# Interface edits in a minibinder against a response regulator receiver domain

The target was a response regulator receiver domain-containing protein from Flavobacteriaceae.

Target sequence: MIHMKKMKIAIVDDNIVFRKLTKIAIEHSDSKDVEVLLFENGQEAFDYIKTYIEDKEQLPKVILLDLNMPVMDGWQFLEETLPINKSHSLNLVIYIVSSSNNDEDIERAKTLSDVKGYLVKPINITQINSLIAELQ

Starting binder sequence: MSEEEKEFLWLFKRQLDKENYEKVVDYMKKKEYKKIDKVLKEVLSEKSESKEHNENMIPLYYVFYHFFIN

All structures and effects on binding were computed rather than measured.

## 1. R14H and E55I

The first mutant combined R14H in binder helix 1 with E55I in helix 4. R14 had grazed target V120, K121 and P122, while E55 had rested against target I125 and hydrogen-bonded to T126. The pair was computed to be strongly unfavorable, so the starting design remained the baseline. No reliable binding mode emerged, and the loss could not be assigned to either edit.

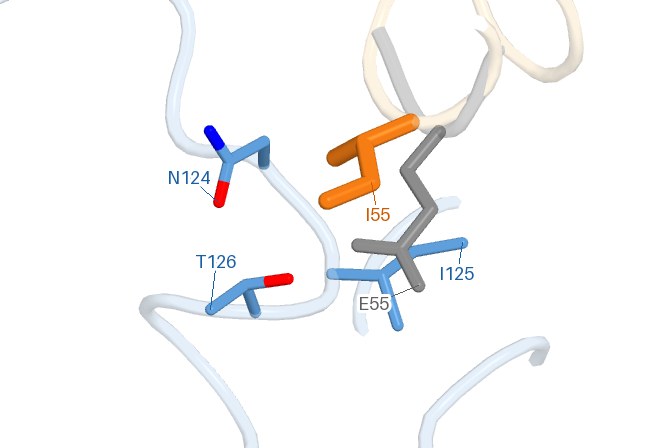
E55I, overlaid on the earlier pose near target N124, I125 and T126, with the old side chain gray, the new one orange and target residues blue. Dashes in these pictures mark polar contacts in a single prediction; the description keeps to bonds found in a majority of the models.

## 2. E52K and L60Q

E52K and L60Q altered helix 4 residues that had only brushed target N124 and L21, respectively. Predicted affinity was essentially unchanged, and neither edit was kept. K52 found no lasting partner, whereas Q60 settled against target L21. Binder W10 traded target S99 for P122, and binder N56 lost its hydrogen bond to target N124, so gains and losses may have canceled.

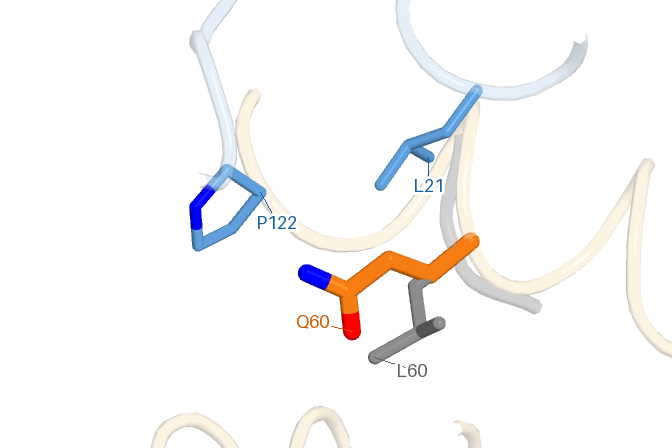
L60Q beside target L21 and P122.

## 3. F67M

F67M replaced a helix 4 ring that lay against target I16, V17 and K20. The edit was computed to be neutral, and F67 stayed. Methionine still reached target V17 and K20, though not I16, suggesting that a flexible nonpolar chain could do most of the ring's work.

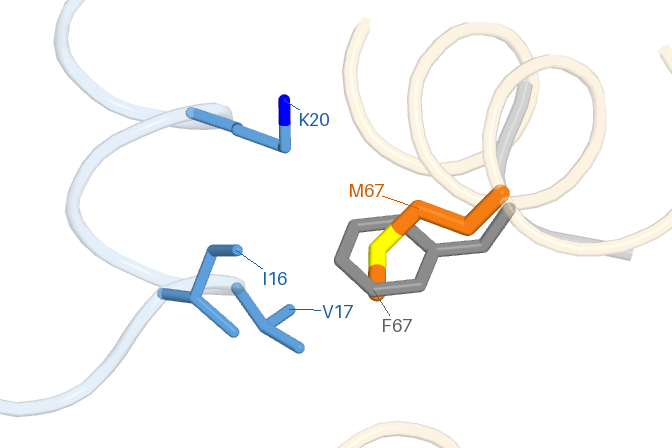
F67M with target I16, V17 and K20.

## 4. F8W

In helix 1, F8W enlarged an aromatic residue in contact with target V17. This mutant was a far poorer predicted binder and was discarded. It could not be placed on the target with confidence, perhaps because the indole needed more room than the phenyl ring had occupied.

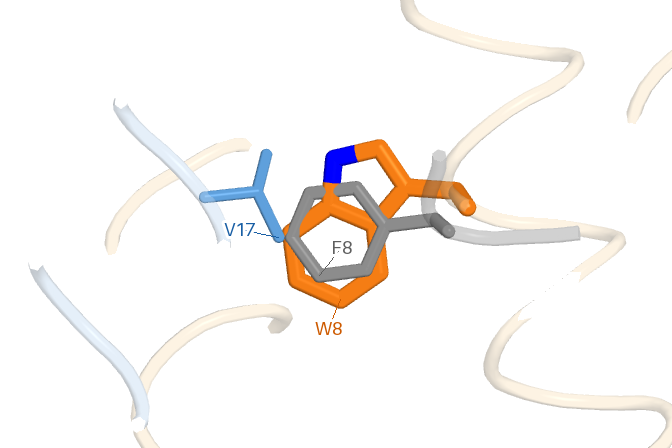
F8W next to target V17.

## 5. L60Y and F67Y

L60Y and F67Y put tyrosines into helix 4, where L60 had lightly touched target L21 and F67 had covered target I16, V17 and K20. Together they were expected to reduce affinity sharply, and the baseline stood. No dependable complex was obtained. Extra bulk at position 60 or the cost of burying a hydroxyl at 67 could have been responsible.

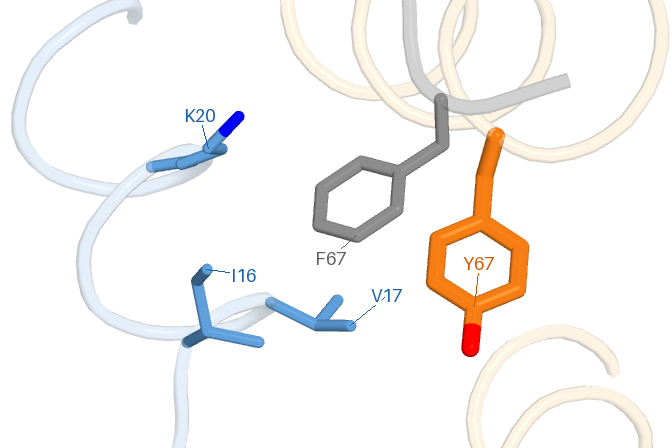
F67Y alongside target I16, V17 and K20.

## 6. V63A

V63A trimmed a helix 4 side chain that sat against target K20 and L21. The result was a much better predicted binder, which became the baseline. A63 touched only target L21, and binder W10 lost contact with target S99. The gain therefore seemed to come from fit: the branched valine may have crowded the target helix, whereas alanine could let the helices sit comfortably together. Alanine's greater helix propensity may also have helped.

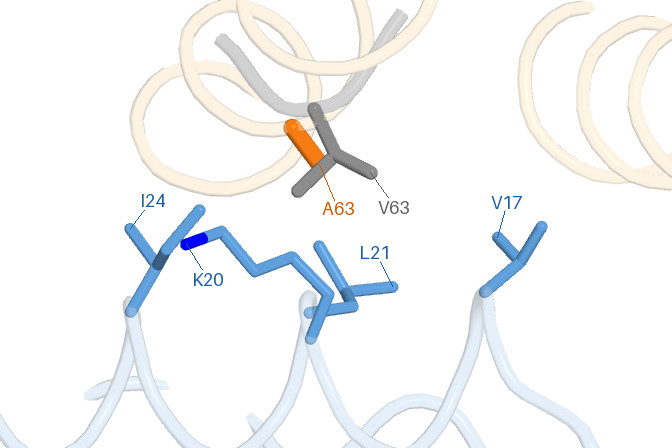
V63A facing target V17, K20, L21 and I24.

## 7. E3R and Y62L

E3R changed a helix 1 residue with no persistent target contact, and Y62L replaced a helix 4 ring lying against target I24 and H28. The pair was expected to enhance affinity, and both edits joined V63A in the baseline. R3 formed a salt bridge with target D14, while L62 retained contact with target I24. Turning a negative charge positive near an aspartate was a plausible source of the gain, although the edits were not tested separately.

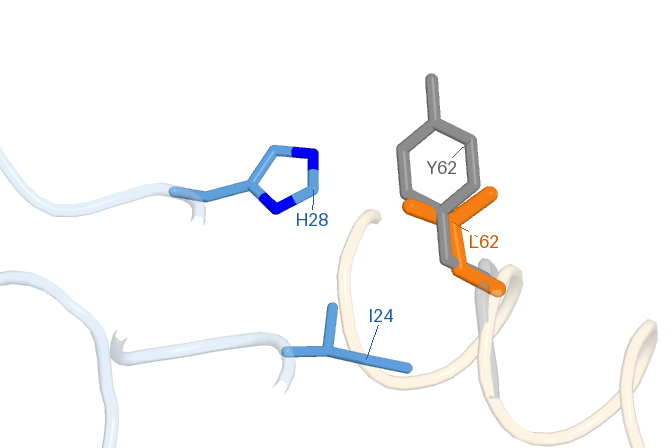
Y62L near target I24 and H28.

## 8. L11I and P59E

L11I altered a helix 1 leucine nestled among target F18, L21 and P122, and P59E replaced a helix 4 proline that met target I24, A25 and I125. The combination was computed to be highly unfavorable and was dropped. The binder adopted a different pose, with I11 against target V17, K20 and L21, and E59 against target F18 and P122, hydrogen-bonding to the backbone of I123. A carboxylate on a nonpolar patch, altered branching at position 11, or both may have disrupted the original arrangement.

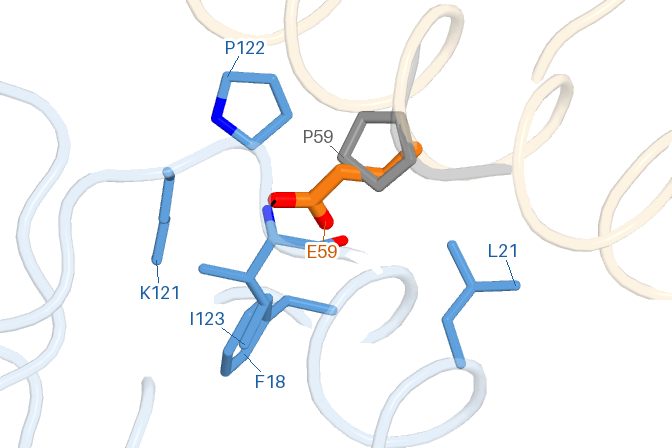
P59E near target F18, P122 and I123, with the old binder overlaid on the new pose.

## 9. P59R and A63V

P59R placed arginine at the site facing target I24, A25 and I125, while A63V restored valine where alanine touched target L21. Predicted affinity fell steeply, and the baseline was retained. The mutant had no well-defined placement on the target. Undoing the earlier alanine edit probably contributed, leaving the effect of arginine uncertain.

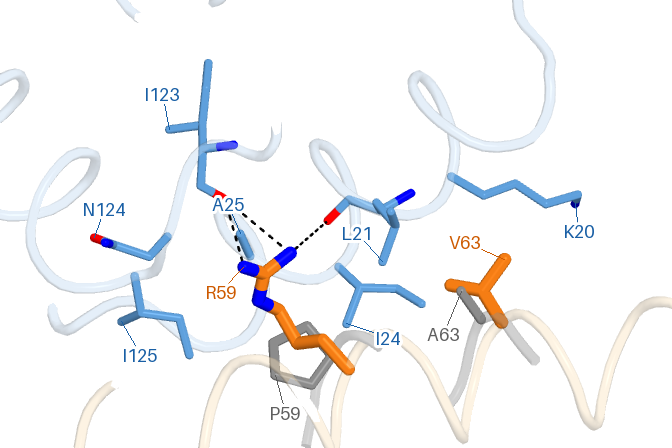
P59R and A63V with target K20, L21, I24, A25 and I125.

## 10. A63I

A63I alone introduced a larger, branched side chain in place of the alanine against target L21. It gave a much poorer predicted binder and was rejected. I63 reached target K20, L21 and I24, but binder E4 lost contact with target I16. As with valine, wider local contact accompanied a worse prediction, suggesting that bulk here hindered the seating of the binder as a whole.

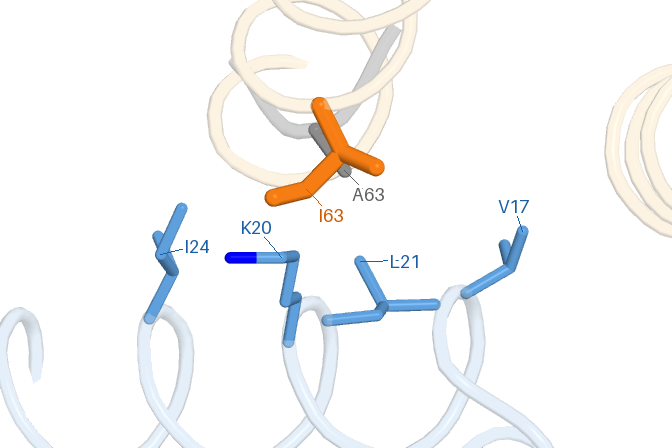
A63I among target V17, K20, L21 and I24.

## 11. P59L

P59L exchanged the proline against target I24, A25 and I125 for leucine. Little change in affinity was expected, and proline was kept. L59 covered the same residues, although binder E55 lost its hydrogen bond to target T126. The patch apparently accepted another nonpolar side chain without needing the proline ring.

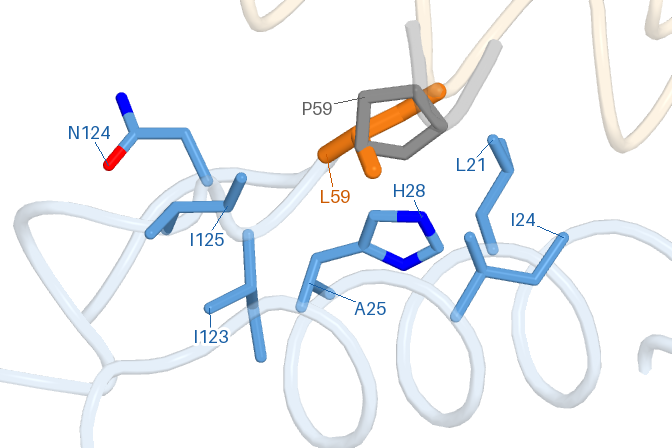
P59L opposite target I24, A25 and I125.

## 12. R14I

R14I removed the charge from a helix 1 residue that just skimmed target P122. The mutant was an equivalent predicted binder and was not adopted. Isoleucine made the same glancing contact, consistent with a peripheral position where arginine contributed little.

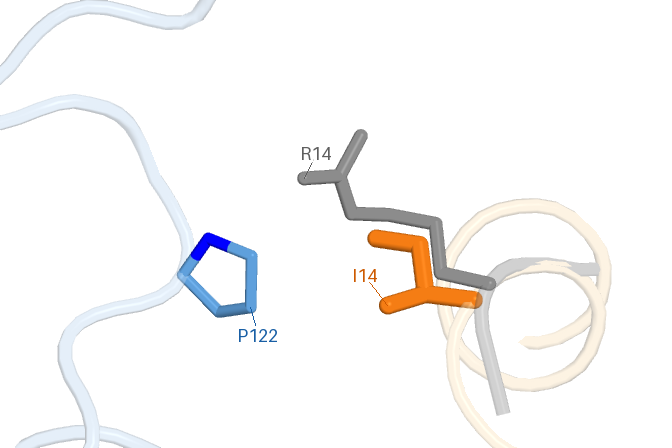
R14I beside target P122.

## 13. L62E

L62E put an acidic group where leucine had leaned on target I24. The computed effect was negligible, so L62 remained. Glutamate preserved that contact and also reached target H28, forming a hydrogen bond with it. Its methylene groups probably stood in for leucine, while the new bond may have just repaid the cost of partly desolvating the carboxylate.

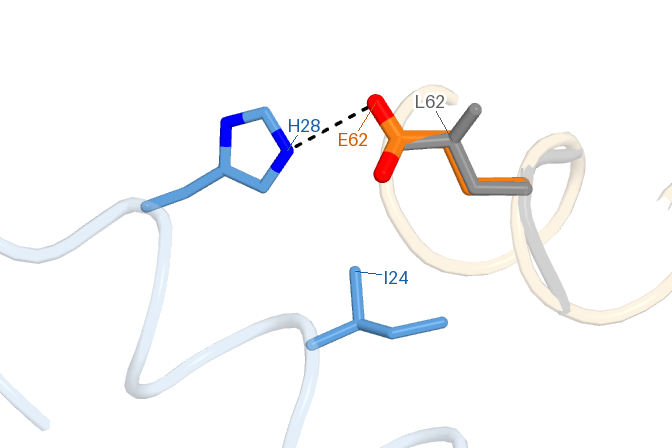
L62E with target I24 and H28.

## 14. R3L and L60K

R3L replaced the arginine paired with target D14, and L60K replaced the leucine at the edge of target L21. These edits were expected to reduce affinity greatly and were not carried forward. L3 had no stable partner, while K60 lay against target L21. Binder E4 lost target I16, and binder E55 lost both target I125 and its hydrogen bond to T126. The missing salt bridge and the new charge near a nonpolar surface were both possible causes.

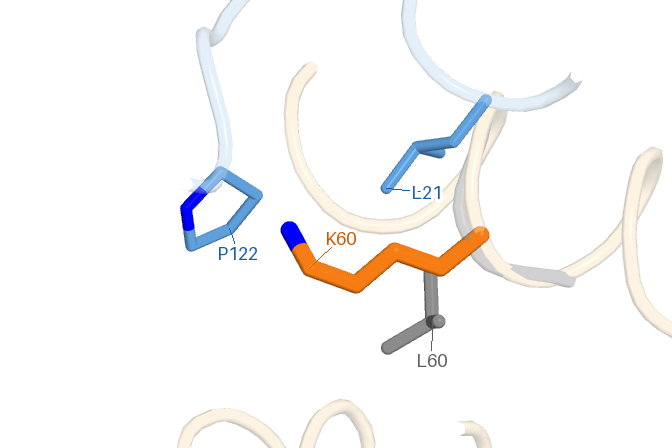
L60K near target L21 and P122.

## 15. E55K

E55K reversed the charge of the residue that touched target I125 and hydrogen-bonded to T126. Predicted binding stayed about level, leaving the baseline as it was. K55 kept the contact with target I125 without the hydrogen bond, implying that neither that bond nor the negative charge gave much net benefit.

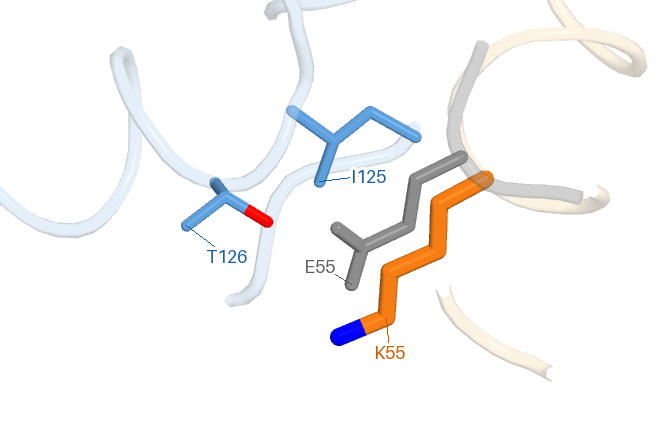
E55K alongside target I125 and T126.

## 16. E7S

E7S shortened a helix 1 residue that lay against target N15 and hydrogen-bonded to it. The edit was computed to be favorable and entered the baseline. S7 still hydrogen-bonded to target N15 and also touched V17, while binder R3 gained contact with target N15. Serine may have supplied the polar interaction with less bulk, leaving room for the arginine and removing a negative charge from the vicinity of target D14.

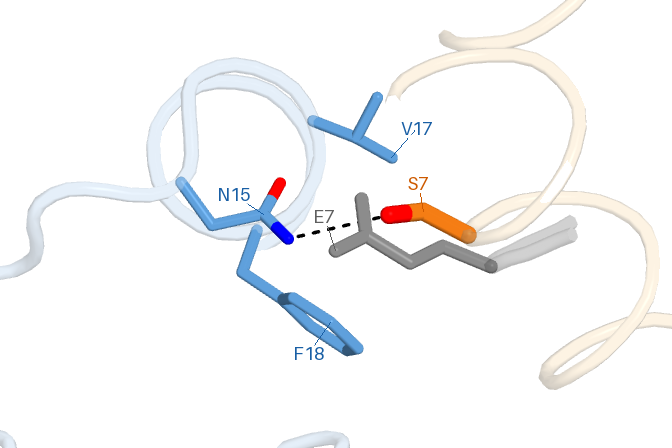
E7S with target N15, V17 and F18.

## 17. F67K

F67K substituted lysine for the ring covering target I16, V17 and K20. This was a far poorer predicted binder, and F67 was retained. K67 made no sustained contact with the target, and binder R3 no longer touched target N15. Given the earlier tolerance of methionine, the likely cause was lost nonpolar packing, perhaps compounded by repulsion from target K20.

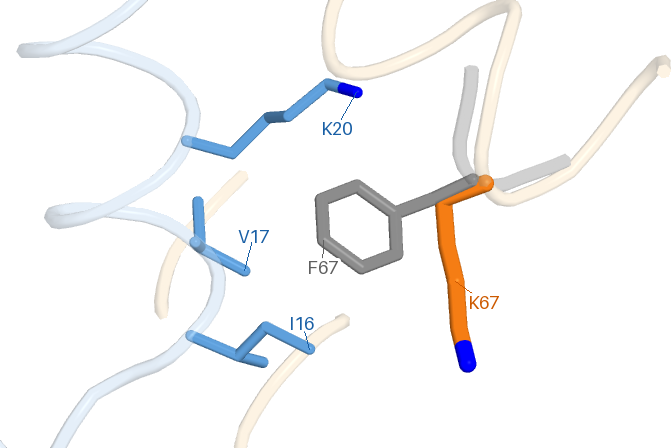
F67K near target I16, V17 and K20.

## 18. E55I

E55I, this time alone, replaced the glutamate that contacted target I125 and hydrogen-bonded to T126. It was computed to make no appreciable difference and was not kept. I55 stayed against target I125, and binder N56 gained contact with target N124. This suggested that the first mutant had suffered from R14H or from the combination, although the baseline had since changed.

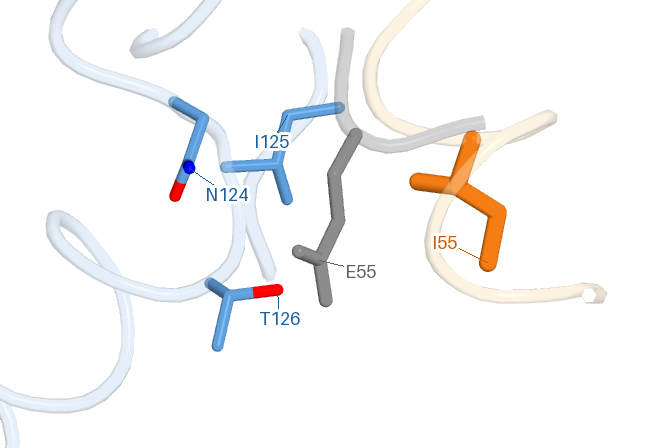
E55I beside target N124, I125 and T126.

## 19. F8D and F67W

F8D and F67W changed the phenylalanines that shared target V17, with F67 also touching target I16 and K20. A large reduction in affinity was expected, and the baseline held. No credible bound arrangement was found. Aspartate would suit a valine surface poorly, and tryptophan might have been too large, but their effects could not be separated.

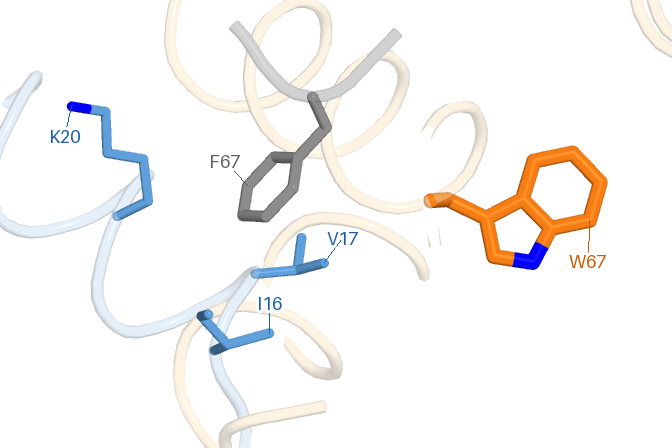
F67W overlaid on the earlier pose, with target I16, V17 and K20.

## The best design and what the target favored

The best design was mutant 16, which carried E3R, E7S, Y62L and V63A. It was a far better predicted binder than the starting design, and its interface was modelled with confidence.

Final binder sequence: MSREEKSFLWLFKRQLDKENYEKVVDYMKKKEYKKIDKVLKEVLSEKSESKEHNENMIPLYLAFYHFFIN

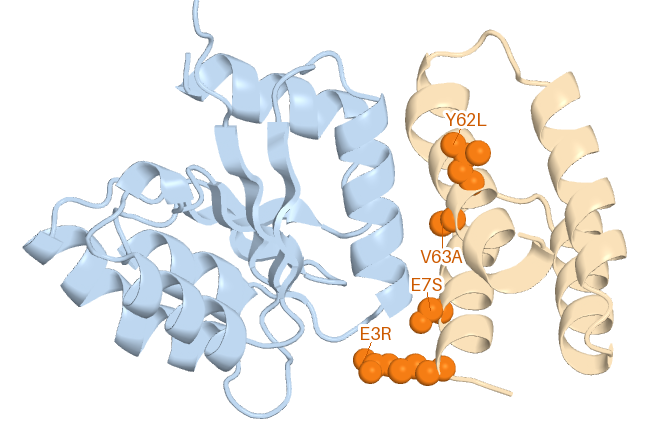
The whole final complex, with the target pale blue, the binder pale orange and the side chains that differ from the start as orange spheres.

The predictions favored a largely nonpolar face built from binder helices 1 and 4. On helix 1, F8 met target V17, W10 met target F18 and S99, and L11 met target F18, L21 and P122. On helix 4, proline or leucine at position 59 covered target I24, A25 and I125, H66 lay against target K20, and phenylalanine or methionine served at position 67. The clearest preference was for a small residue at binder position 63, opposite target L21, where alanine far outperformed valine and isoleucine.

At the polar edge, the predictions favored serine over glutamate at binder position 7, hydrogen-bonded to target N15. Arginine at position 3, paired with target D14, also appeared useful, though only paired edits supported it. Binder positions 14, 55 and 62 each accepted both charged and nonpolar residues.

The predictions argued against branched bulk at binder position 63, tryptophan at 8 and lysine at 67. Charges at 8 and 59, isoleucine at 11, histidine at 14, lysine or tyrosine at 60 and larger rings at 67 were also suspect, but appeared only in double mutants. Overall, predicted affinity seemed to depend more on side chains that fitted the available space than on added contacts.